Nanobody variants against a fibronectin type-III domain of receptor-type tyrosine-protein phosphatase S

The target is a fibronectin type-III domain from human receptor-type tyrosine-protein phosphatase S. The site combines a valine-rich patch of beta strands with the adjoining loops, one of them a run of glutamate, glycine and alanine.

Target sequence: PPRKVEAEALNATAIRVLWRSPAPGRQHGQIRGYQVHYVRMEGAEARGPPRIKDVMLADAQWETDDTAEYEMVITNLQPETAYSITVAAYTMKGDGARSKPKVVVTKGA

Starting nanobody: EVQLLESGGGEVQPGGSLRLSCAASGFDIDDYIMSWYRQAPGKQREWVSTIISSGGTAYAESVKGRFTISRDNAKNTLYLQMSSLRAEDTAVYYCAARDLSEYPYTGIPYWGQGTLVTVKP

Folding the sequences together gives this model.
Amino acid sequence: PPRKVEAEALNATAIRVLWRSPAPGRQHGQIRGYQVHYVRMEGAEARGPPRIKDVMLADAQWETDDTAEYEMVITNLQPETAYSITVAAYTMKGDGARSKPKVVVTKGA
Amino acid sequence: EVQLLESGGGEVQPGGSLRLSCAASGFDIDDYIMSWYRQAPGKQREWVSTIISSGGTAYAESVKGRFTISRDNAKNTLYLQMSSLRAEDTAVYYCAARDLSEYPYTGIPYWGQGTLVTVKP
């Protein structure tokens, strides 16, 4: 799974997600990109289907997977709302393991 | 094994205050999404408030500014401070716990037994 996953609210409608590539010994091929999954939480329950944002690596970038740090900003979120976020890498052979979820509450409007 | 035990309910006058407690055993509340729900007679259970592991909090619109969720990790206890109570707040209040690792959260969370809060008209 991706390492050192961090998530923080930027404002009422956006969350920044940061991560590092999976450990070198855990690769099953060149990493082509990452999927950031997020879902709105109301209490103990997820509301609605998970949403997915792809981060595709350019050809030059997918050779530098051990030291690379990546960032995505998730937008169009609701204020003062909890979101659960997880990240997985994918290769030619399919998706890797998901990171442990991080939960973040967006700021007030 | 896992238990959630609510306490602190009772009767109050409108405008009064109560503090609810939820003592947890069998897990560390710091590792869970902790929430309060309530169910008024004849109504569906509704979400009231949530506190997440980082300390972030969220509230249902009907209670914002009046209720405050908090926790004490040393006592493994969740709290709900209720102020400016109204007749519409009369309900059985439940504590709920969701393991962060259970993504995508399709199973049943842990529930307490509930504690009754009655606000006299």

Numbering is sequential along each chain and follows no antibody scheme. The structures and outcomes here are all computed, and nothing has been measured. Each variant is made from, and compared with, the best design so far, called the template.

We begin with Gly56Ser in CDR2, where the glycine only grazes target Val105. The mutation is predicted to improve binding and joins the template. Serine rests against Val105, so its small side chain probably fills a gap that glycine leaves open.

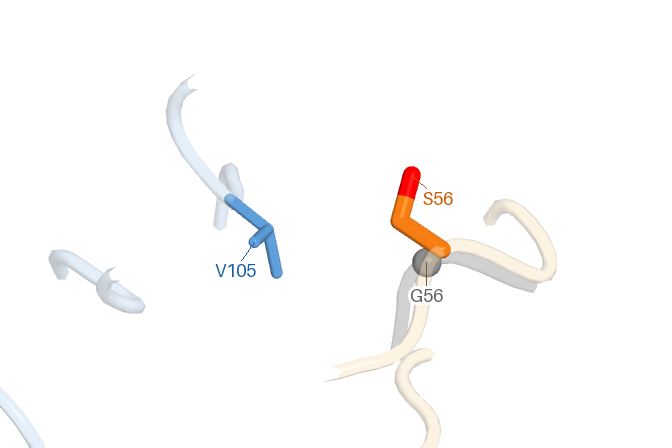
Gly56Ser beside target Val105, with the old side chain in gray, the new one in orange and target residues in blue. The close-ups each come from a single predicted structure, whose polar contacts are dashed; the description keeps to bonds found in a majority of the models.

Tyr105Val changes a CDR3 tyrosine that lies against target Met41, Ala46 and Ser84 and hydrogen bonds to that serine. It is predicted to impair binding severely. The nanobody can no longer be placed reliably, so there are no new contacts to read, but valine presumably lacks the reach to span these residues, and it has no hydroxyl.

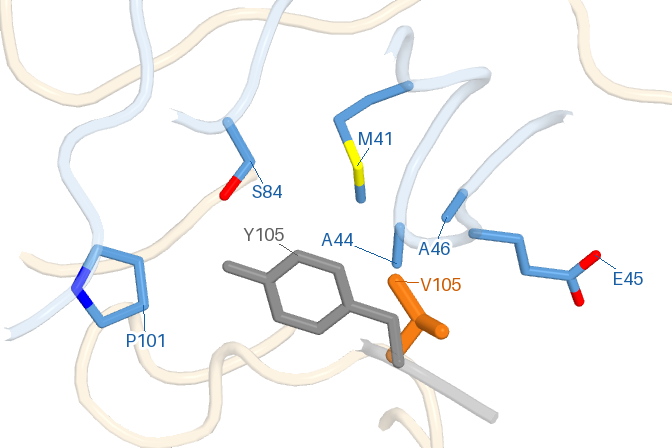
Tyr105Val, with target residues including Met41, Ala46 and Ser84.

In CDR1, Ser35Phe replaces a serine that sits against target Gly43. Predicted binding is greatly impaired, and no dependable model of the complex emerges. The target loop comes close here, probably too close to admit a phenyl ring.

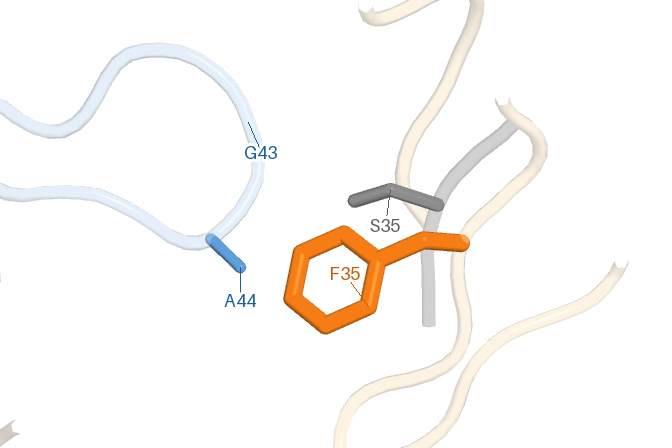
Ser35Phe near target Gly43 and Ala44.

Leu100Gly removes a CDR3 side chain that just brushes target Pro101 and Val103. This is expected to impair binding sharply. The binding geometry becomes uncertain, which the loss of such light contacts hardly explains. Glycine may make the loop too flexible to hold its shape.

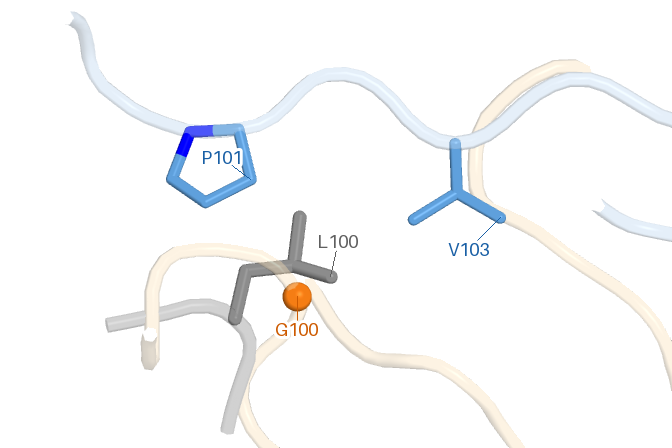
Leu100Gly with target Pro101 and Val103.

Tyr103Ile, also in CDR3, alters a residue that meets Pro50, Thr86, Arg98 and Pro101 of the target. The prediction is a large impairment of binding, with no well-defined placement of the nanobody. A flat aromatic ring suits prolines and the stem of an arginine, and a shorter, branched side chain probably cannot cover the same surface.

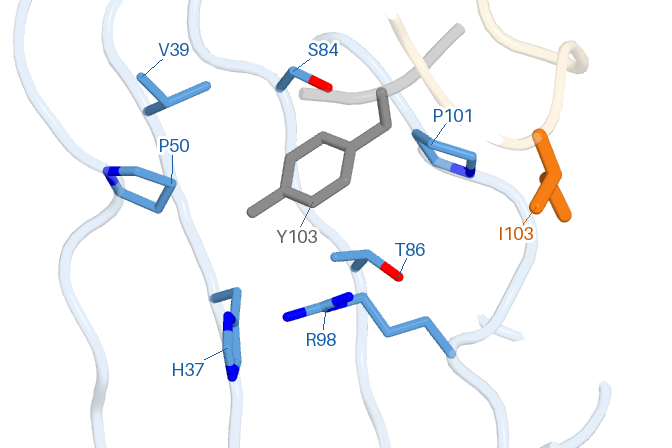
Tyr103Ile laid onto the template's pose, among target residues including Pro50, Thr86, Arg98 and Pro101.

Leu100Glu returns to the leucine at the edge of target Pro101 and Val103. Binding is predicted to improve, and the template now carries Gly56Ser + Leu100Glu. Glutamate makes fuller contact with Val103, although binder Ile33 loses its own contact with that valine. Its methylenes may supply the packing while the carboxylate stays in water, a reasonable arrangement for a partly exposed position. No salt bridge appears.

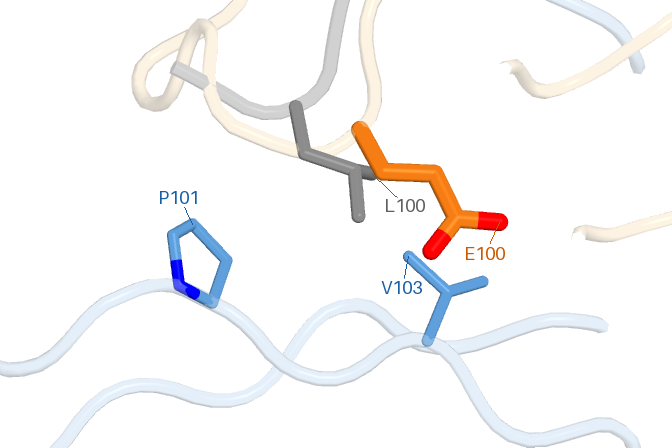
Leu100Glu with target Pro101 and Val103.

Arg98Lys changes the binder's arginine at the base of CDR3, which leans on target Ala44 and hydrogen bonds to its backbone. The mutation is predicted to impair binding. Lysine still touches Ala44 but makes no hydrogen bond. Nearby, binder Tyr105 gives up target Met41 and its bond to Ser84 for a bond to the Gly48 backbone, binder Pro104 meets target Val39 and Met41, and binder Ser35 leaves target Gly43. Positive charge alone seems insufficient, and the guanidinium group may be what keeps the two loops aligned.

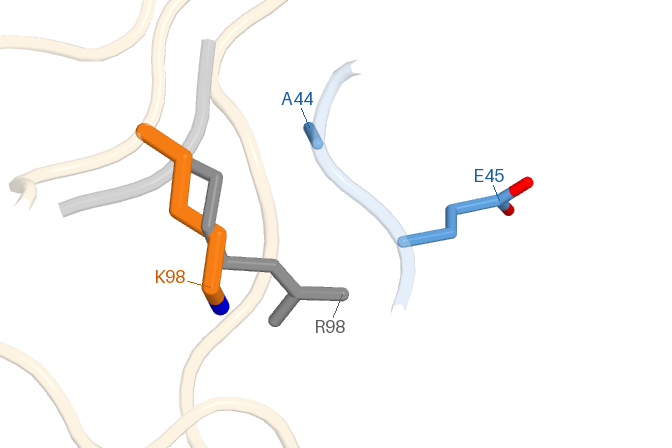
Binder Arg98Lys beside target Ala44 and Glu45.

Ile52Ser acts on a CDR2 isoleucine that lies along target Val103, Val104 and Val105. Modelled binding is strongly impaired. Serine reaches only Val103. Binder Ile33 and Ala58 pick up contacts with this strand, while binder Glu61 comes near the like-charged target Glu80. The likely cost is lost hydrophobic packing, perhaps compounded by repulsion.

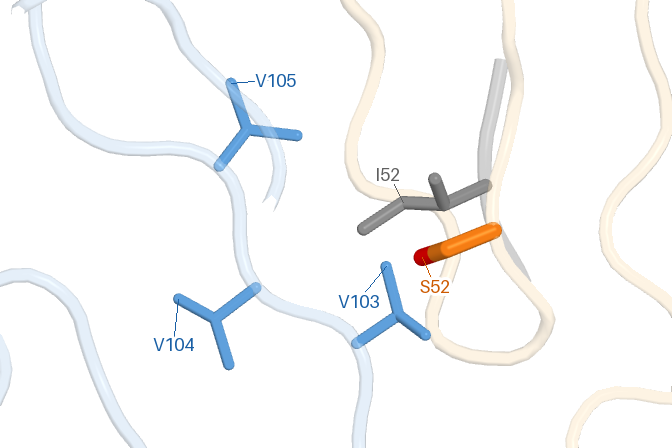
Ile52Ser against target Val103, Val104 and Val105.

Ile52Trp puts a large aromatic side chain over the same run of valines. It is predicted to impair binding greatly. Tryptophan keeps target Val103 and Val105 and adds Ala82, but loses Val104. Binder Ile33 and Tyr103 gain contacts, while Ser35 and Ser56 lose theirs with target Gly43 and Val105, respectively. The indole seems to shift the whole nanobody, suggesting that size matters here as well as hydrophobicity.

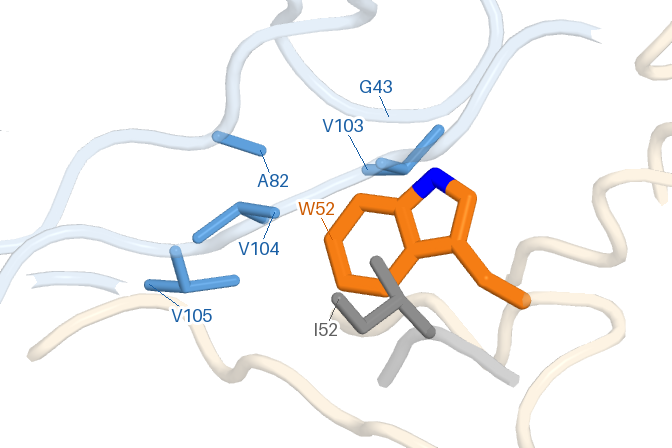
Ile52Trp with target Gly43, Ala82 and Val103 to Val105.

Further along CDR2, Ala58His replaces an alanine in glancing contact with target Glu80 and Val105. A severe impairment of binding is predicted. Histidine settles against Val105, but binder Ser35 parts from target Gly43. The ring may prop the surfaces apart, though these contacts alone do not account for so large an effect.

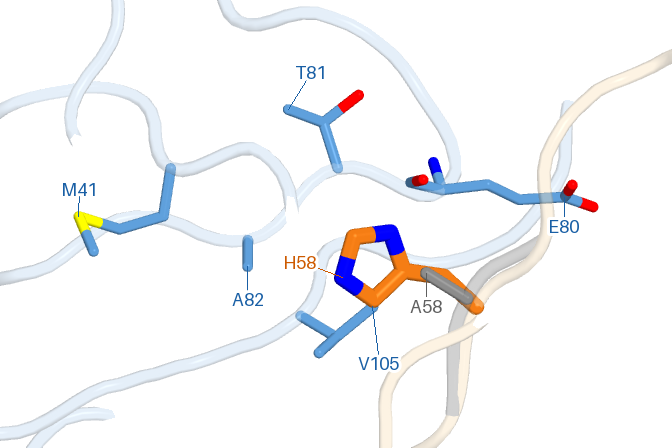
Ala58His among target residues including Glu80, Ala82 and Val105.

Ser35Asn revisits the serine facing target Gly43. Predicted binding is essentially unchanged, and the template keeps serine. Asparagine touches both Gly43 and Ala44, and binder Arg98 gains a salt bridge to target Glu45, but binder Tyr37 loses its hydrogen bond to the backbone of target Glu42. The gains and the loss plausibly cancel. There appears to be room for a small amide, though not for phenylalanine.

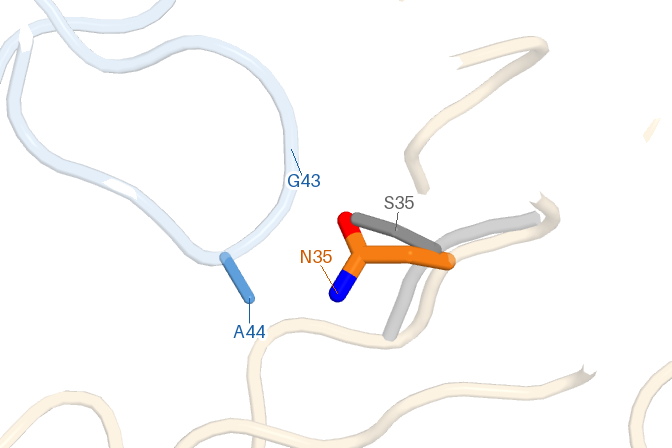
Ser35Asn near target Gly43 and Ala44.

Tyr105Arg swaps the ring that covers target Met41, Ala46 and Ser84 for a long, charged chain. This is expected to impair binding. Arginine makes only a faint contact with target Pro50, and binder Ser35 loses target Gly43. New contacts from binder Ile33, Tyr103 and Pro104 apparently do not make up for the tyrosine's packing and hydrogen bond.

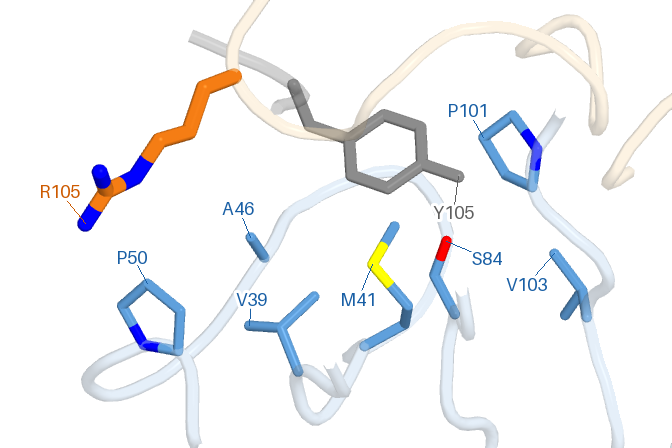
Tyr105Arg, with target residues including Met41, Ala46, Pro50 and Ser84.

Arg98Leu puts a hydrophobic residue where the binder's arginine touches target Ala44 and bonds to its backbone. Binding is predicted to be impaired. Leucine keeps the contact but cannot make the bond. Binder Ile33 and Pro104 gain contacts, yet, as with lysine, Ser35 leaves target Gly43 and binder Tyr105 loses target Met41 and the bond to Ser84. The same losses from such different substitutes suggest that arginine helps position its neighbours.

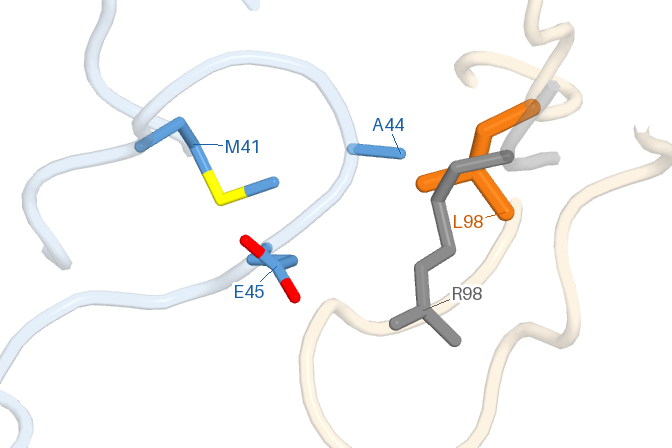
Binder Arg98Leu with target Met41, Ala44 and Glu45.

Tyr105Lys again replaces the tyrosine over target Met41, Ala46 and Ser84. The mutation is predicted to impair binding. Lysine lies against target Pro50 instead, while binder Pro104 takes up target Val39, Met41 and Ser84. Both lysine and arginine cost less than valine did, perhaps because a long, flexible chain lets the loop adjust, but neither reproduces the ring's fit.

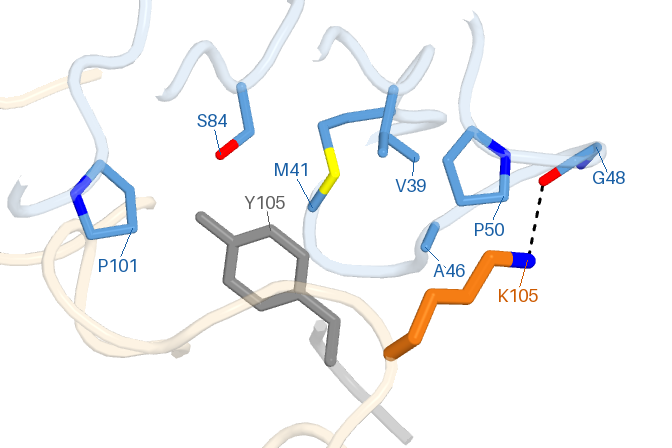
Tyr105Lys, with target residues including Val39, Met41, Pro50 and Ser84.

Pro109Phe changes a proline near the end of CDR3 that rests on target Ala44. Computed binding is heavily impaired, and the complex has no trustworthy arrangement. Phenylalanine may crowd the target loop, and removing proline may also loosen the base of CDR3. This variant cannot separate the two effects.

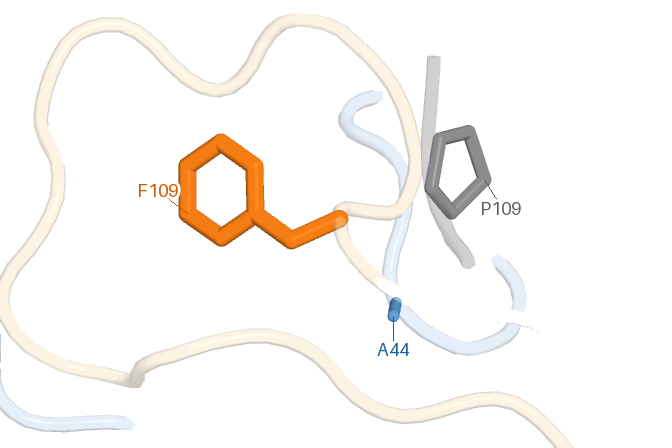
Pro109Phe beside target Ala44.

Glu102Asp shortens a CDR3 side chain that has no persistent contact with the target. It is predicted to improve binding and is carried into the template. Aspartate makes no lasting contact either, but neighbouring Tyr103 now also reaches target Val39 and Ser84, and binder Ile33 regains target Val103. The benefit is probably indirect, through a loop conformation that seats the tyrosine more fully.

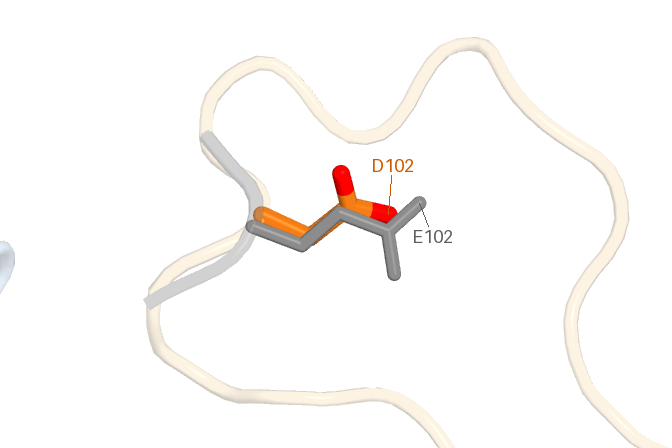
Glu102Asp, with no target residue near enough to be drawn.

Arg98Ala cuts the binder arginine that contacts and hydrogen bonds to target Ala44 back to a methyl group. The predicted impairment of binding is large. Alanine makes no consistent contact, and binder Ser35 loses target Gly43. Binder Tyr103 leaves target Thr86 and Arg98 and, together with binder Pro104, meets target Met41. With both the bond and the packing gone, CDR3 seems to slip out of position.

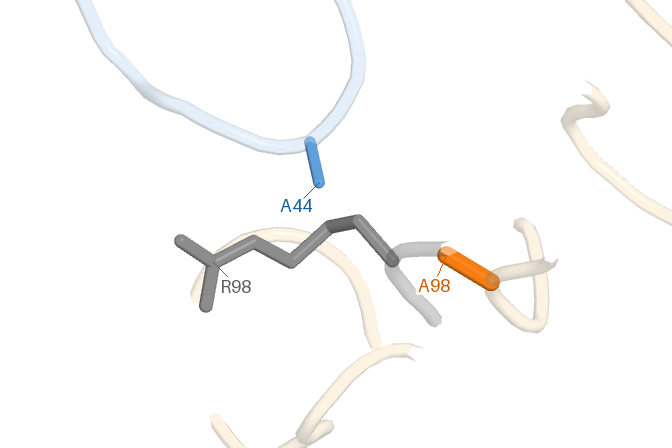
Binder Arg98Ala beside target Ala44.

Arg98Ile places a beta-branched side chain at that same contact with target Ala44. It is predicted to impair binding severely, leaving the nanobody without a reliable placement. Isoleucine cannot supply the hydrogen bond, and its branch next to the backbone may fit less well than leucine's, although the two were tried on different templates.

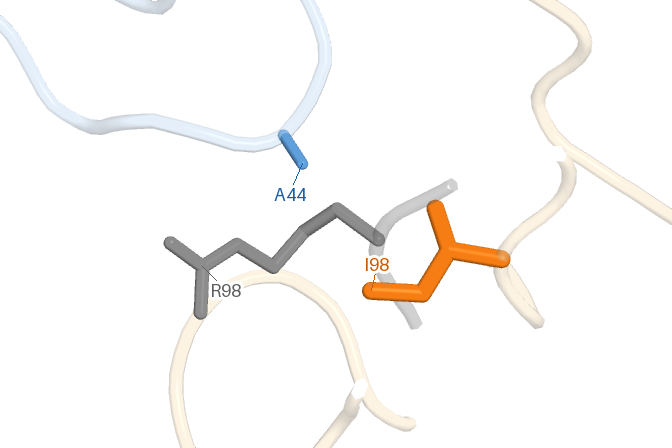
Binder Arg98Ile beside target Ala44.

The best design overall is Gly56Ser + Leu100Glu + Glu102Asp. Together these mutations are predicted to improve binding greatly over the starting nanobody, and the interface is modelled with confidence.

Final sequence: EVQLLESGGGEVQPGGSLRLSCAASGFDIDDYIMSWYRQAPGKQREWVSTIISSGSTAYAESVKGRFTISRDNAKNTLYLQMSSLRAEDTAVYYCAARDESDYPYTGIPYWGQGTLVTVKP

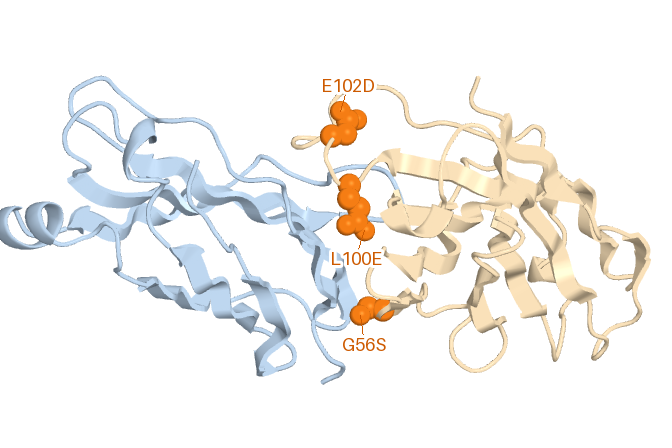
The final complex, with the target in pale blue, the binder in pale orange and the side chains of Gly56Ser + Leu100Glu + Glu102Asp as orange spheres.

The predictions favor a binder that covers the target's strands with aromatic and aliphatic side chains and holds the adjacent loop by its backbone. In the final model, binder Tyr103 spreads across target His37 to Val39, Ser84, Thr86, Arg98 and Pro101 and hydrogen bonds to the Tyr38 backbone. Binder Tyr105 covers target Val39, Met41 and Ala46 and bonds to Ser84. Tyrosine is preferred at both positions. The target's Val103 to Val105 strand favors a medium-sized hydrophobic residue, isoleucine, at binder position 52, supported by Ile33, a serine at 56 and a glutamate at 100.

At the target's Glu42 to Ala44 loop, the predictions favor arginine at binder position 98 for its hydrogen bond, a small polar residue at 35 and proline at 109. Framework Tyr37 and Trp47 also engage this loop, and binder Lys64 pairs with target Glu80, though none of these was varied. Aspartate is preferred at binder position 102, apparently for the shape it gives CDR3. The changes to avoid in the binder are rings in place of Ser35, Ile52 or Ala58, phenylalanine at 109, a small polar residue at 52, glycine at 100, and loss of Arg98 or either contacting CDR3 tyrosine.